# Tuning an antibody Fv against a DUF2218 protein

The starting design was an antibody Fv modelled against a DUF2218 domain-containing protein from Micrococcaceae.

Target: MYTASAIVPTETAKRYSKQLAAHLGRRAEIRLEPDGERIVLSSGSCLLLSRADALELRAESDTEEGLERTKHVTGSHLERFGQRYGLVVQWAQP

Starting design: VH: EVQLQQSGAELVKPGASVKLSCTSSGFTDPSYSVQWVKQRPEEGLEWIGRIIVYFGSTKYDPKFQGKATITVDTSSNTAYLQLNSLTSEDTALYYCTRGQFGFVPAFEYWGQGTLVTVSA VL: DIQMTQSPASLSASVGETVTITCRASGNIENYLSWFQQKQGKSPQLLVYSASRLEDGVPSRFSGSGSGTQYSLKINSLQPEDFGTYYCQHANDDYATFGGGTKLEIK

This is the structural model for those sequences.
């Protein structure tokens, strides 16, 4: 299992989380988990965790290539939604 | 709104190469792949390969390895299929199709097809 | 690699009948299965994706089902416009494979 996380500073984390889940949920499965929503892709999954001052993304995949694909799909869509505010998703691996 | 416009029919000689194009409009998703599909006259559909645009990553059905090369020009939203060393077996209709990469696959947008005729 | 076996290769049915087309995968494809309709001289059109999800604009008389290695497309109450060739397809981010097709002729 390969993992990566990003902490995206924002005061509207819940709004971005809902927007991302709604948009990607047209084709992807969305699972509700106790701490947030998980976007399930063919390449892997990404858990969205809303904090008061940030949106946390936790991506995972069984393969390194799948992790990079999962990071790109979720991160690039979030960056597009936050483009007006210069929102950037920076990934870190444990 | 989403439209895939393919280049016009090609008449080519055996041994030559041809480069087909597929230009998309109305598609704004930041992550996607482009697929190419072959259909010989009166026959079924064959998947040739795809490119994941962001990574530039290609995959081909083994039957088309060495025969086909898929590229993309992101500035013009155009994908290309190059077919090499053409023979009569390559006479077919070639479709491009587009779907979001990383989702449960759905080939939801198709071009109109480009006919390639290989004739001596 | 996954291979798709589609059956029957052809069938003929009357308007109003119900038909079922099947597709068997050589391994578990986890519902990564689509169905396409191709009318003579036209591009293929997506009918069903994710084994059972109906694409927008497709009549509800079409339905997909199955899991694992066995999948089916059912067409209830056939209409004259349903004439054509049907293909199943397995695809993931890396590869795709079409079934051999089923030519449906309306009597």
């Amino acid at each position: 299992m390969y993992t990566a996380s990003a902490i995206v500073p924002t005061e509207t984390a819940k709004r971005y989380s809902k927007q991302l889940a709604a948009h990607l949920g047209r084709r992807a499965e969305i699972r509700l988990e106790p701490d947030g929503e998980r976007i399930v892709l063919s390449s892997g999954s990404c858990l969205l965790l809303s904090r008061a001052d940030a949106l946390e993304l936790r991506a995972e995949s069984d393969t390194e290539e799948g992790l990079e694909r999962t990071k790109h799909v979720t991160g690039s869509h979030l960056e597009r939604f936050g483009q007006r505010y210069g929102l950037v998703v920076q990934w870190a691996q444990p | 709104e989403v439209q895939l416009q393919q280049s016009g029919a090609e008449l080519v000689k055996p041994g030559a190469s041809v480069k087909l194009s597929c230009t998309s409009s109305g598609f704004t998703d930041p992550s996607y792949s482009v697929q190419w599909v072959k259909q010989r006259p009166e026959e079924g559909l064959e998947w040739i390969g795809r490119i994941i645009v962001y990574f530039g990553s290609t995959k081909y059905d083994p039957k088309f390895q060495g025969k086909a090369t898929i590229t993309v020009d992101t500035s013009s939203n155009t994908a290309y299929l190059q077919l090499n060393s053409l023979t009569s077996e390559d006479t077919a209709l070639y479709y491009c199709t587009r779907g979001q990469f990383g989702f449960v696959p759905a080939f939801e947008y198709w071009g109109q097809g480009t006919l390639v005729t290989v004739s001596a | 690699d996954i291979q798709m076996t589609q059956s029957p290769a052809s069938l003929s049915a009357s308007v109003g009948e119900t038909v079922t087309i099947t597709c068997r995968a050589s391994g578990n494809i986890e519902n990564y299965l689509s169905w396409f309709q191709q009318k003579q001289g036209k591009s293929p059109q997506l009918l069903v994706y994710s084994a059972s999800r109906l694409e927008d604009g497709v009549p509800s008389r079409f339905s997909g089902s199955g899991s694992g290695t066995q999948y089916s497309l059912k067409i209830n109450s056939l209409q004259p416009e349903d004439f054509g060739t049907y293909y199943c397809q397995h695809a993931n981010d890396d590869y795709a494979t079409f079934g051999g097709g089923t030519k449906l002729e309306i009597k």

All structures and binding changes here come from a computer model, not from measurement. Numbering is sequential along each chain, and binder residues are marked heavy or light.

Heavy CDR-H1 and CDR-H2 lay along the target's helical stretch from Glu68 to Arg80. In CDR-H3, heavy Phe103 nestled among target Leu24, Arg27, Ala28, Leu41 and Val73. Heavy Glu108 and light Glu55 formed salt bridges with target Arg27.

## Design 1

Heavy Thr28 to Asp, heavy Asp29 to Ala and light Tyr49 to Asp changed residues that hydrogen-bonded to target Arg80, His77 and Arg27 respectively, the threonine through its backbone.

The design was predicted to bind far worse, so the start remained the baseline. No reliable pose emerged, leaving no contacts to explain the drop.

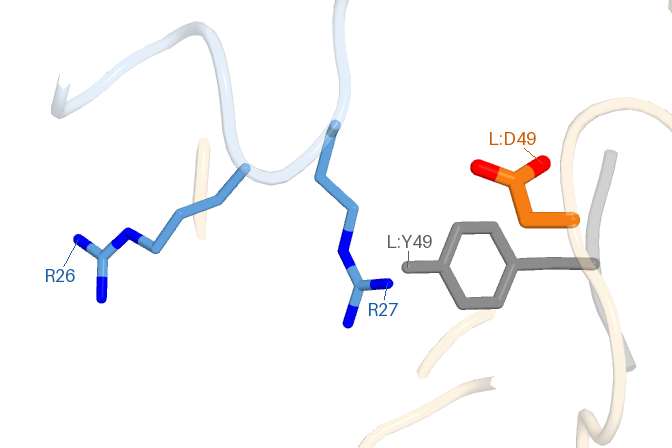
Light Tyr49 to Asp by target Arg26 and Arg27, with the old side chain gray, the new one orange and target residues blue. Dashes in these pictures mark polar contacts in a single prediction; the text counts only contacts that most of the models share.

## Design 2

Heavy Gly56 to Arg accompanied heavy Gln100 to Glu and light Tyr49 to Ile. The glycine had no stable contact, the glutamine grazed target His23, Arg27 and His77, and the framework tyrosine lay against Arg27, hydrogen-bonding to it.

Predicted affinity increased, making this the baseline. Heavy Glu100 hydrogen-bonded to target His23, light Ile49 rested against target Arg27, and heavy Arg56 stayed unengaged. The carboxylate may suit its histidine neighbours, although its contribution was not isolated.

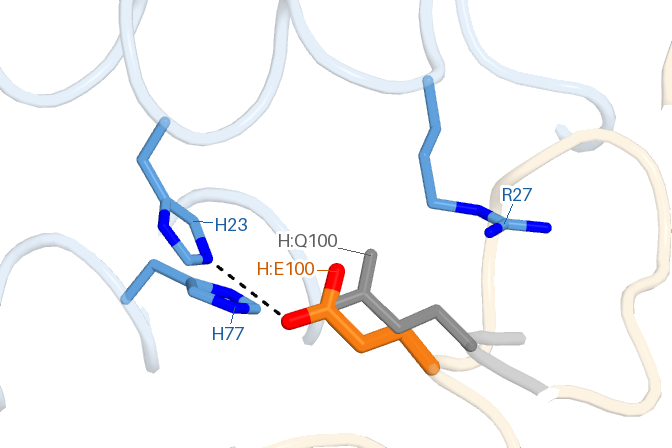
Heavy Gln100 to Glu, with target His23, Arg27 and His77.

## Design 3

Heavy Phe101 to Val was paired with light Ile49 to Phe. The old phenylalanine touched target Arg69 and Val73, and the isoleucine touched target Arg27.

The pair ranked better and was kept. Heavy Val101 retained target Val73, heavy Ile52 gained contact with target Arg69, and light Phe49 met target Arg27. A smaller side chain may have eased the fit against the helix, or the new ring may have offered arginine a broader surface.

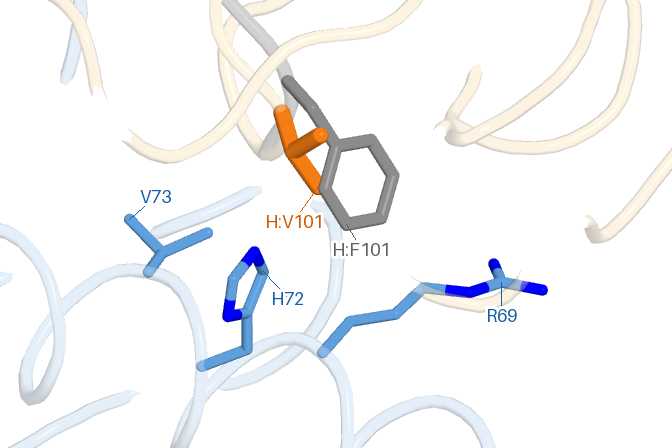
Heavy Phe101 to Val, with target Arg69, His72 and Val73.

## Design 4

Light Glu30 to Asn removed a CDR-L1 charge that had no lasting target contact.

The mutation was predicted to strengthen binding and joined the baseline. The asparagine was also unengaged, suggesting an indirect effect. Heavy Asp29 gained a salt bridge to target Arg80 and heavy Ser31 a hydrogen bond to target His77, while heavy Glu100 lost its bond to target His23.

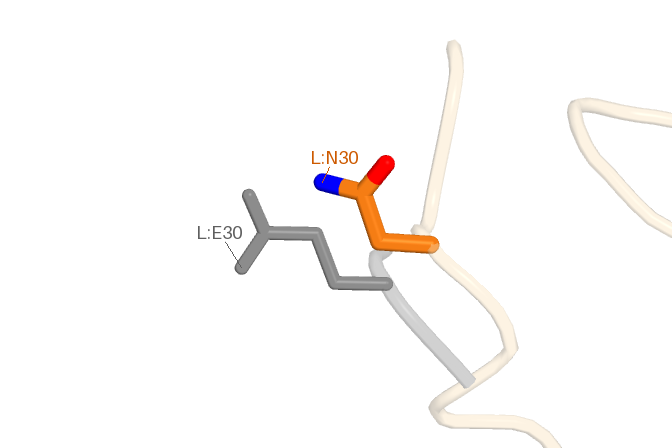
Light Glu30 to Asn, with no target residue near enough to draw.

## Design 5

Heavy Val104 to Ser came with light Phe49 to Trp. The valine brushed target Ser42, and the phenylalanine lay against target Arg27.

Predicted affinity decreased, and neither was kept. The serine made no stable contact, while the tryptophan still met target Arg27. The recently gained bonds to target Arg80 and His77 disappeared, so either mutation may have shifted the binder.

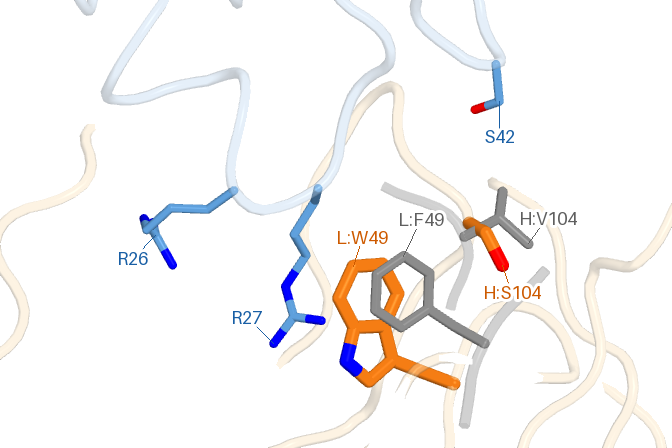
Light Phe49 to Trp and heavy Val104 to Ser, with target Arg26, Arg27 and Ser42.

## Design 6

Heavy Asp29 to Asn and light Asp93 to Gln neutralised two acids. The first touched target His77 and paired with Arg80; the second hydrogen-bonded to target Ser42.

The design ranked about the same, and the baseline stood. Heavy Asn29 hydrogen-bonded to target His77, and light Gln93 touched target Ser43. New contacts may have offset those lost.

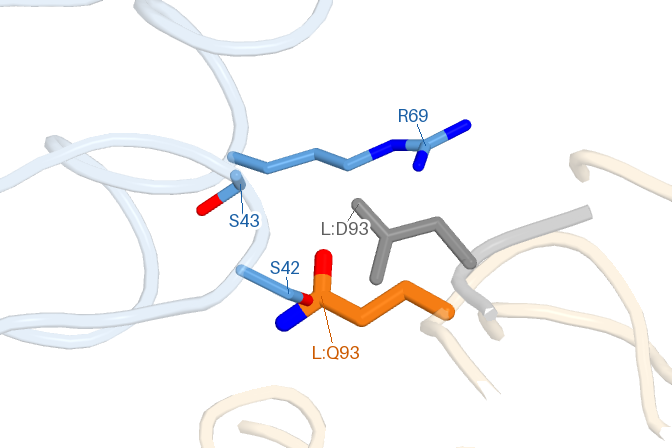
Light Asp93 to Gln, with target Ser42, Ser43 and Arg69.

## Design 7

Heavy Ile52 to Met, Tyr54 to Ala and Phe55 to Tyr altered CDR-H2. The isoleucine touched target Arg69, the tyrosine His72, and the phenylalanine both of these and Glu68.

This combination was predicted to bind far more weakly and was dropped. Methionine kept target Arg69, but alanine scarcely reached His72, and the new tyrosine touched only His72. Reduced coverage of the helix probably contributed.

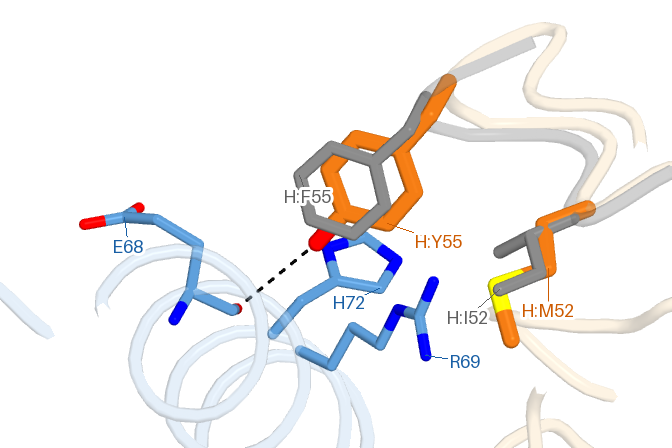
Heavy Phe55 to Tyr and Ile52 to Met, with target Glu68, Arg69 and His72.

## Design 8

The mutations were heavy Thr28 to Ile, heavy Phe103 to Tyr and light Phe49 to His. The threonine grazed target Arg80, heavy Phe103 contacted target Leu24, Arg26 and Arg27, and light Phe49 also met that last arginine.

The design ranked far worse and was discarded. Heavy Ile28 lacked stable contact and light His49 retained target Arg27, while heavy Tyr103 gained hydrogen bonds to target Leu24 and Ser42. These contacts do not explain the loss, though burying a hydroxyl can cost more than its bonding repays.

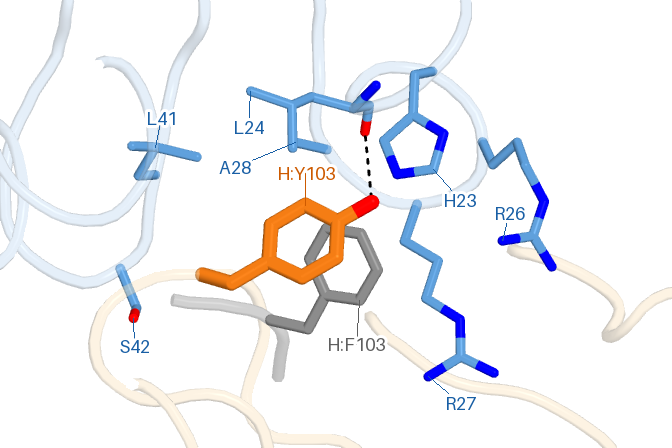
Heavy Phe103 to Tyr, with target His23, Leu24, Arg26, Arg27, Ala28, Leu41 and Ser42.

## Design 9

Heavy Phe55 to Tyr, now alone, added a hydroxyl to the ring spanning target Glu68, Arg69 and His72.

Predicted affinity decreased sharply, so phenylalanine stayed. The tyrosine hydrogen-bonded to the backbone of target Glu68 but no longer covered Arg69 or His72. Accommodating the hydroxyl apparently displaced the ring, which may also have hurt design 7.

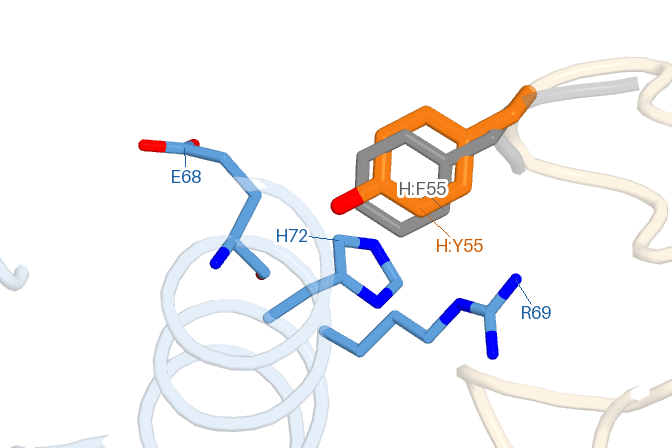
Heavy Phe55 to Tyr, with target Glu68, Arg69 and His72.

## Design 10

Heavy Ser31 to Asp joined heavy Phe103 to Ile and light Asp93 to Ile. On the target, the serine contacted His72, Val73 and His77, the phenylalanine Leu24, Arg26 and Arg27, and the aspartate Ser42.

Predicted to bind far worse, the design was set aside. Heavy Asp31 bonded to target His72, light Ile93 touched target Ser43, and heavy Ile103 lay against target Arg69 and Val73. The changed partners suggest that CDR-H3 had left its original seat.

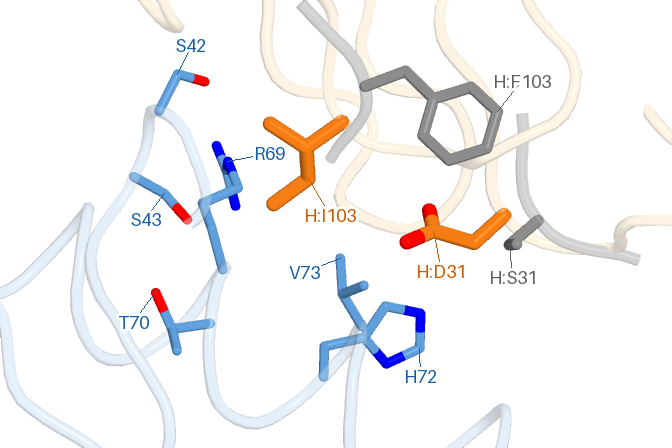
Heavy Phe103 to Ile and Ser31 to Asp near target Ser42, Arg69, His72 and Val73, with the old binder overlaid on the new pose.

## Design 11

Heavy Glu100 to Tyr replaced a residue that touched target Leu24 and hydrogen-bonded to His77.

The mutation was predicted to weaken binding and was not retained. Tyrosine found no steady partner, and heavy Ser31 lost its bond to target His77. This site seems to suit a slim, polar side chain better than a bulky ring.

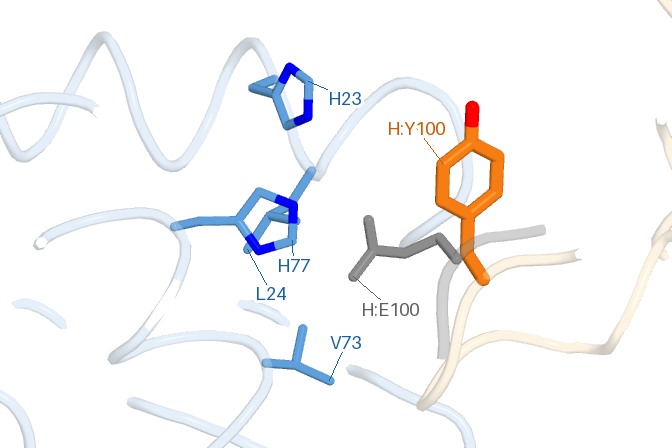
Heavy Glu100 to Tyr, with target His23, Leu24, Val73 and His77.

## Design 12

Light Arg53 to Leu changed a CDR-L2 residue that skimmed target Gly25, Arg26 and Arg27.

It ranked far worse, leaving the baseline unchanged. Leucine made no lasting contact, and CDR-H1 lost bonds to target Arg80 and His77. The local contacts do not explain so large an effect.

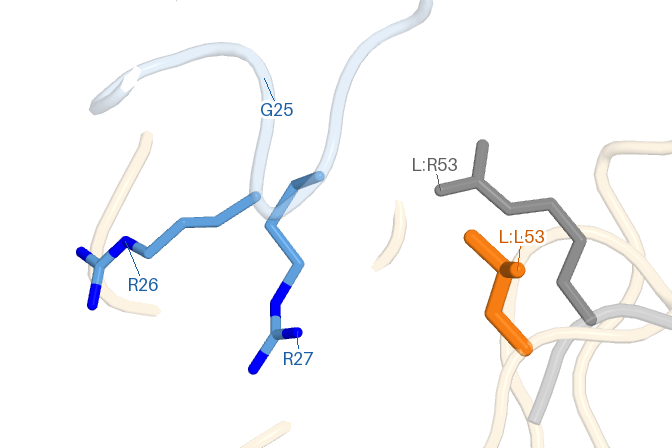
Light Arg53 to Leu, with target Gly25, Arg26 and Arg27.

## Design 13

This design combined heavy Pro30 to Val, heavy Phe55 to Asp and light Asp94 to Pro. On the target, the original proline touched Ser76, His77 and Arg80, the phenylalanine covered Glu68, Arg69 and His72, and the aspartate brushed Arg69.

Predicted affinity fell steeply, and none was kept. Heavy Val30 retained only target Ser76, light Pro94 was unengaged, and heavy Asp55 formed a salt bridge with target Arg69. That charge pair probably could not replace the lost packing.

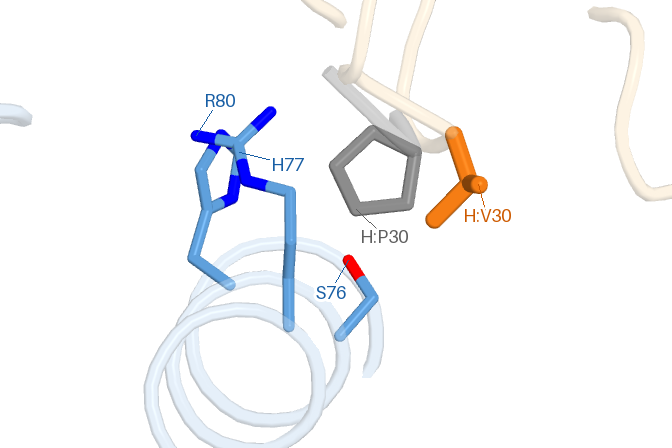
Heavy Pro30 to Val, with target Ser76, His77 and Arg80.

## Design 14

Heavy Ala106 to Pro altered a CDR-H3 position without stable target contact.

The design was predicted to bind more tightly and became the baseline. Proline was likewise unengaged, but heavy Asp29 gained bonds to target His23 and Arg26, and heavy Glu100 reached target Val73. Light Asp93 lost contact with target Ser42. Proline restricts the backbone and may have favored a better-fitting loop shape.

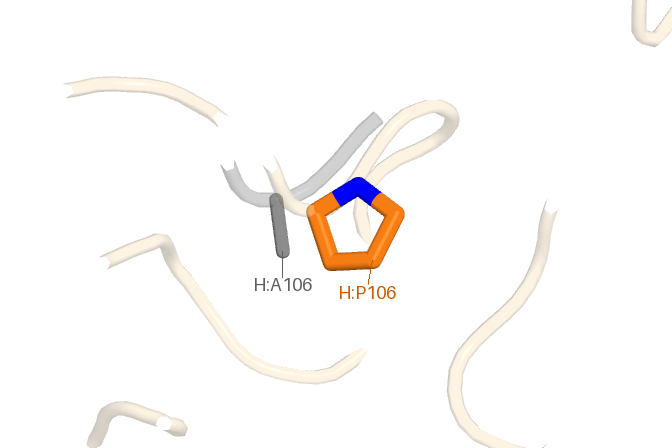
Heavy Ala106 to Pro, with no target residue near enough to draw.

## Design 15

Light Glu55 to Met replaced a salt-bridge partner of target Arg27.

The mutation was predicted to weaken binding greatly and was rejected. Methionine still touched the arginine, which gained a salt bridge with heavy Glu108. Neither apparently made up for the missing charge.

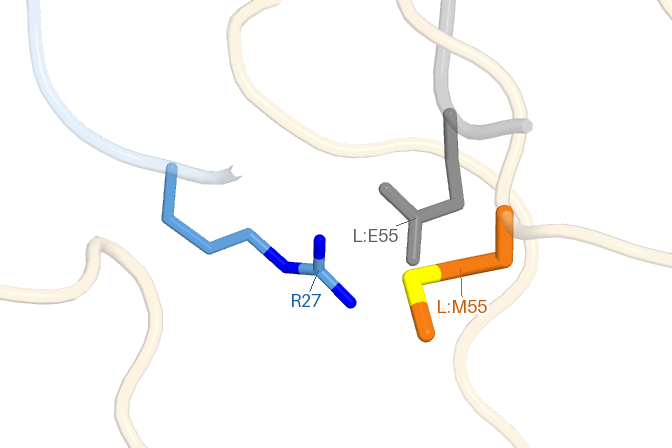
Light Glu55 to Met, with target Arg27.

## The final design

Design 14 was the best overall, with a confidently modelled interface and far better predicted binding than the start. It carried heavy Gly56 to Arg, Gln100 to Glu, Phe101 to Val and Ala106 to Pro, plus light Glu30 to Asn and Tyr49 to Phe.

Final design: VH: EVQLQQSGAELVKPGASVKLSCTSSGFTDPSYSVQWVKQRPEEGLEWIGRIIVYFRSTKYDPKFQGKATITVDTSSNTAYLQLNSLTSEDTALYYCTRGEVGFVPPFEYWGQGTLVTVSA VL: DIQMTQSPASLSASVGETVTITCRASGNINNYLSWFQQKQGKSPQLLVFSASRLEDGVPSRFSGSGSGTQYSLKINSLQPEDFGTYYCQHANDDYATFGGGTKLEIK

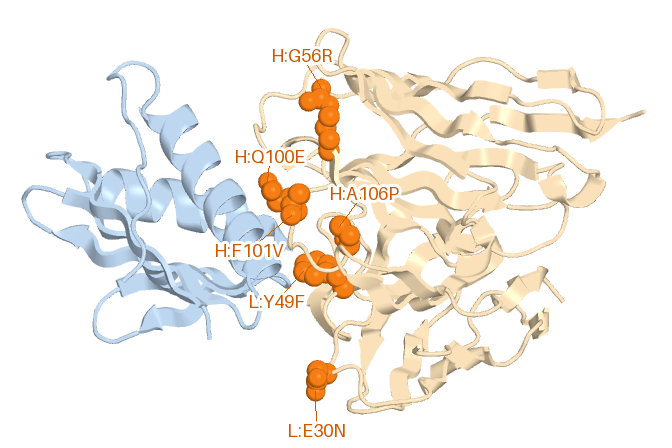
The final complex, with the target pale blue, the binder pale orange and side chains that differ from the start as orange spheres.

## What this target wants

Along the target's Glu68 to Arg80 stretch, the predictions favor phenylalanine at heavy 55 over Arg69 and His72, and glutamate at heavy 100 beside His77. At target Arg27, they favor an acid at light 55. Single mutations support each choice, as they do light Arg53, light Asn30 and heavy Pro106, which seem to act indirectly.

Combined mutations give more tentative support to phenylalanine at heavy 103 near target Leu24, phenylalanine at light 49 against target Arg27, and heavy Pro30, Ser31, Tyr54 and Val101 along the helix. Many designs that ranked worse lost the bond from heavy Ser31 to target His77.

The predictions argue against tyrosine at heavy 55 or 100, hydrophobic replacements for the charges at light 53 and 55, and trading broad aromatic packing for an isolated polar bond.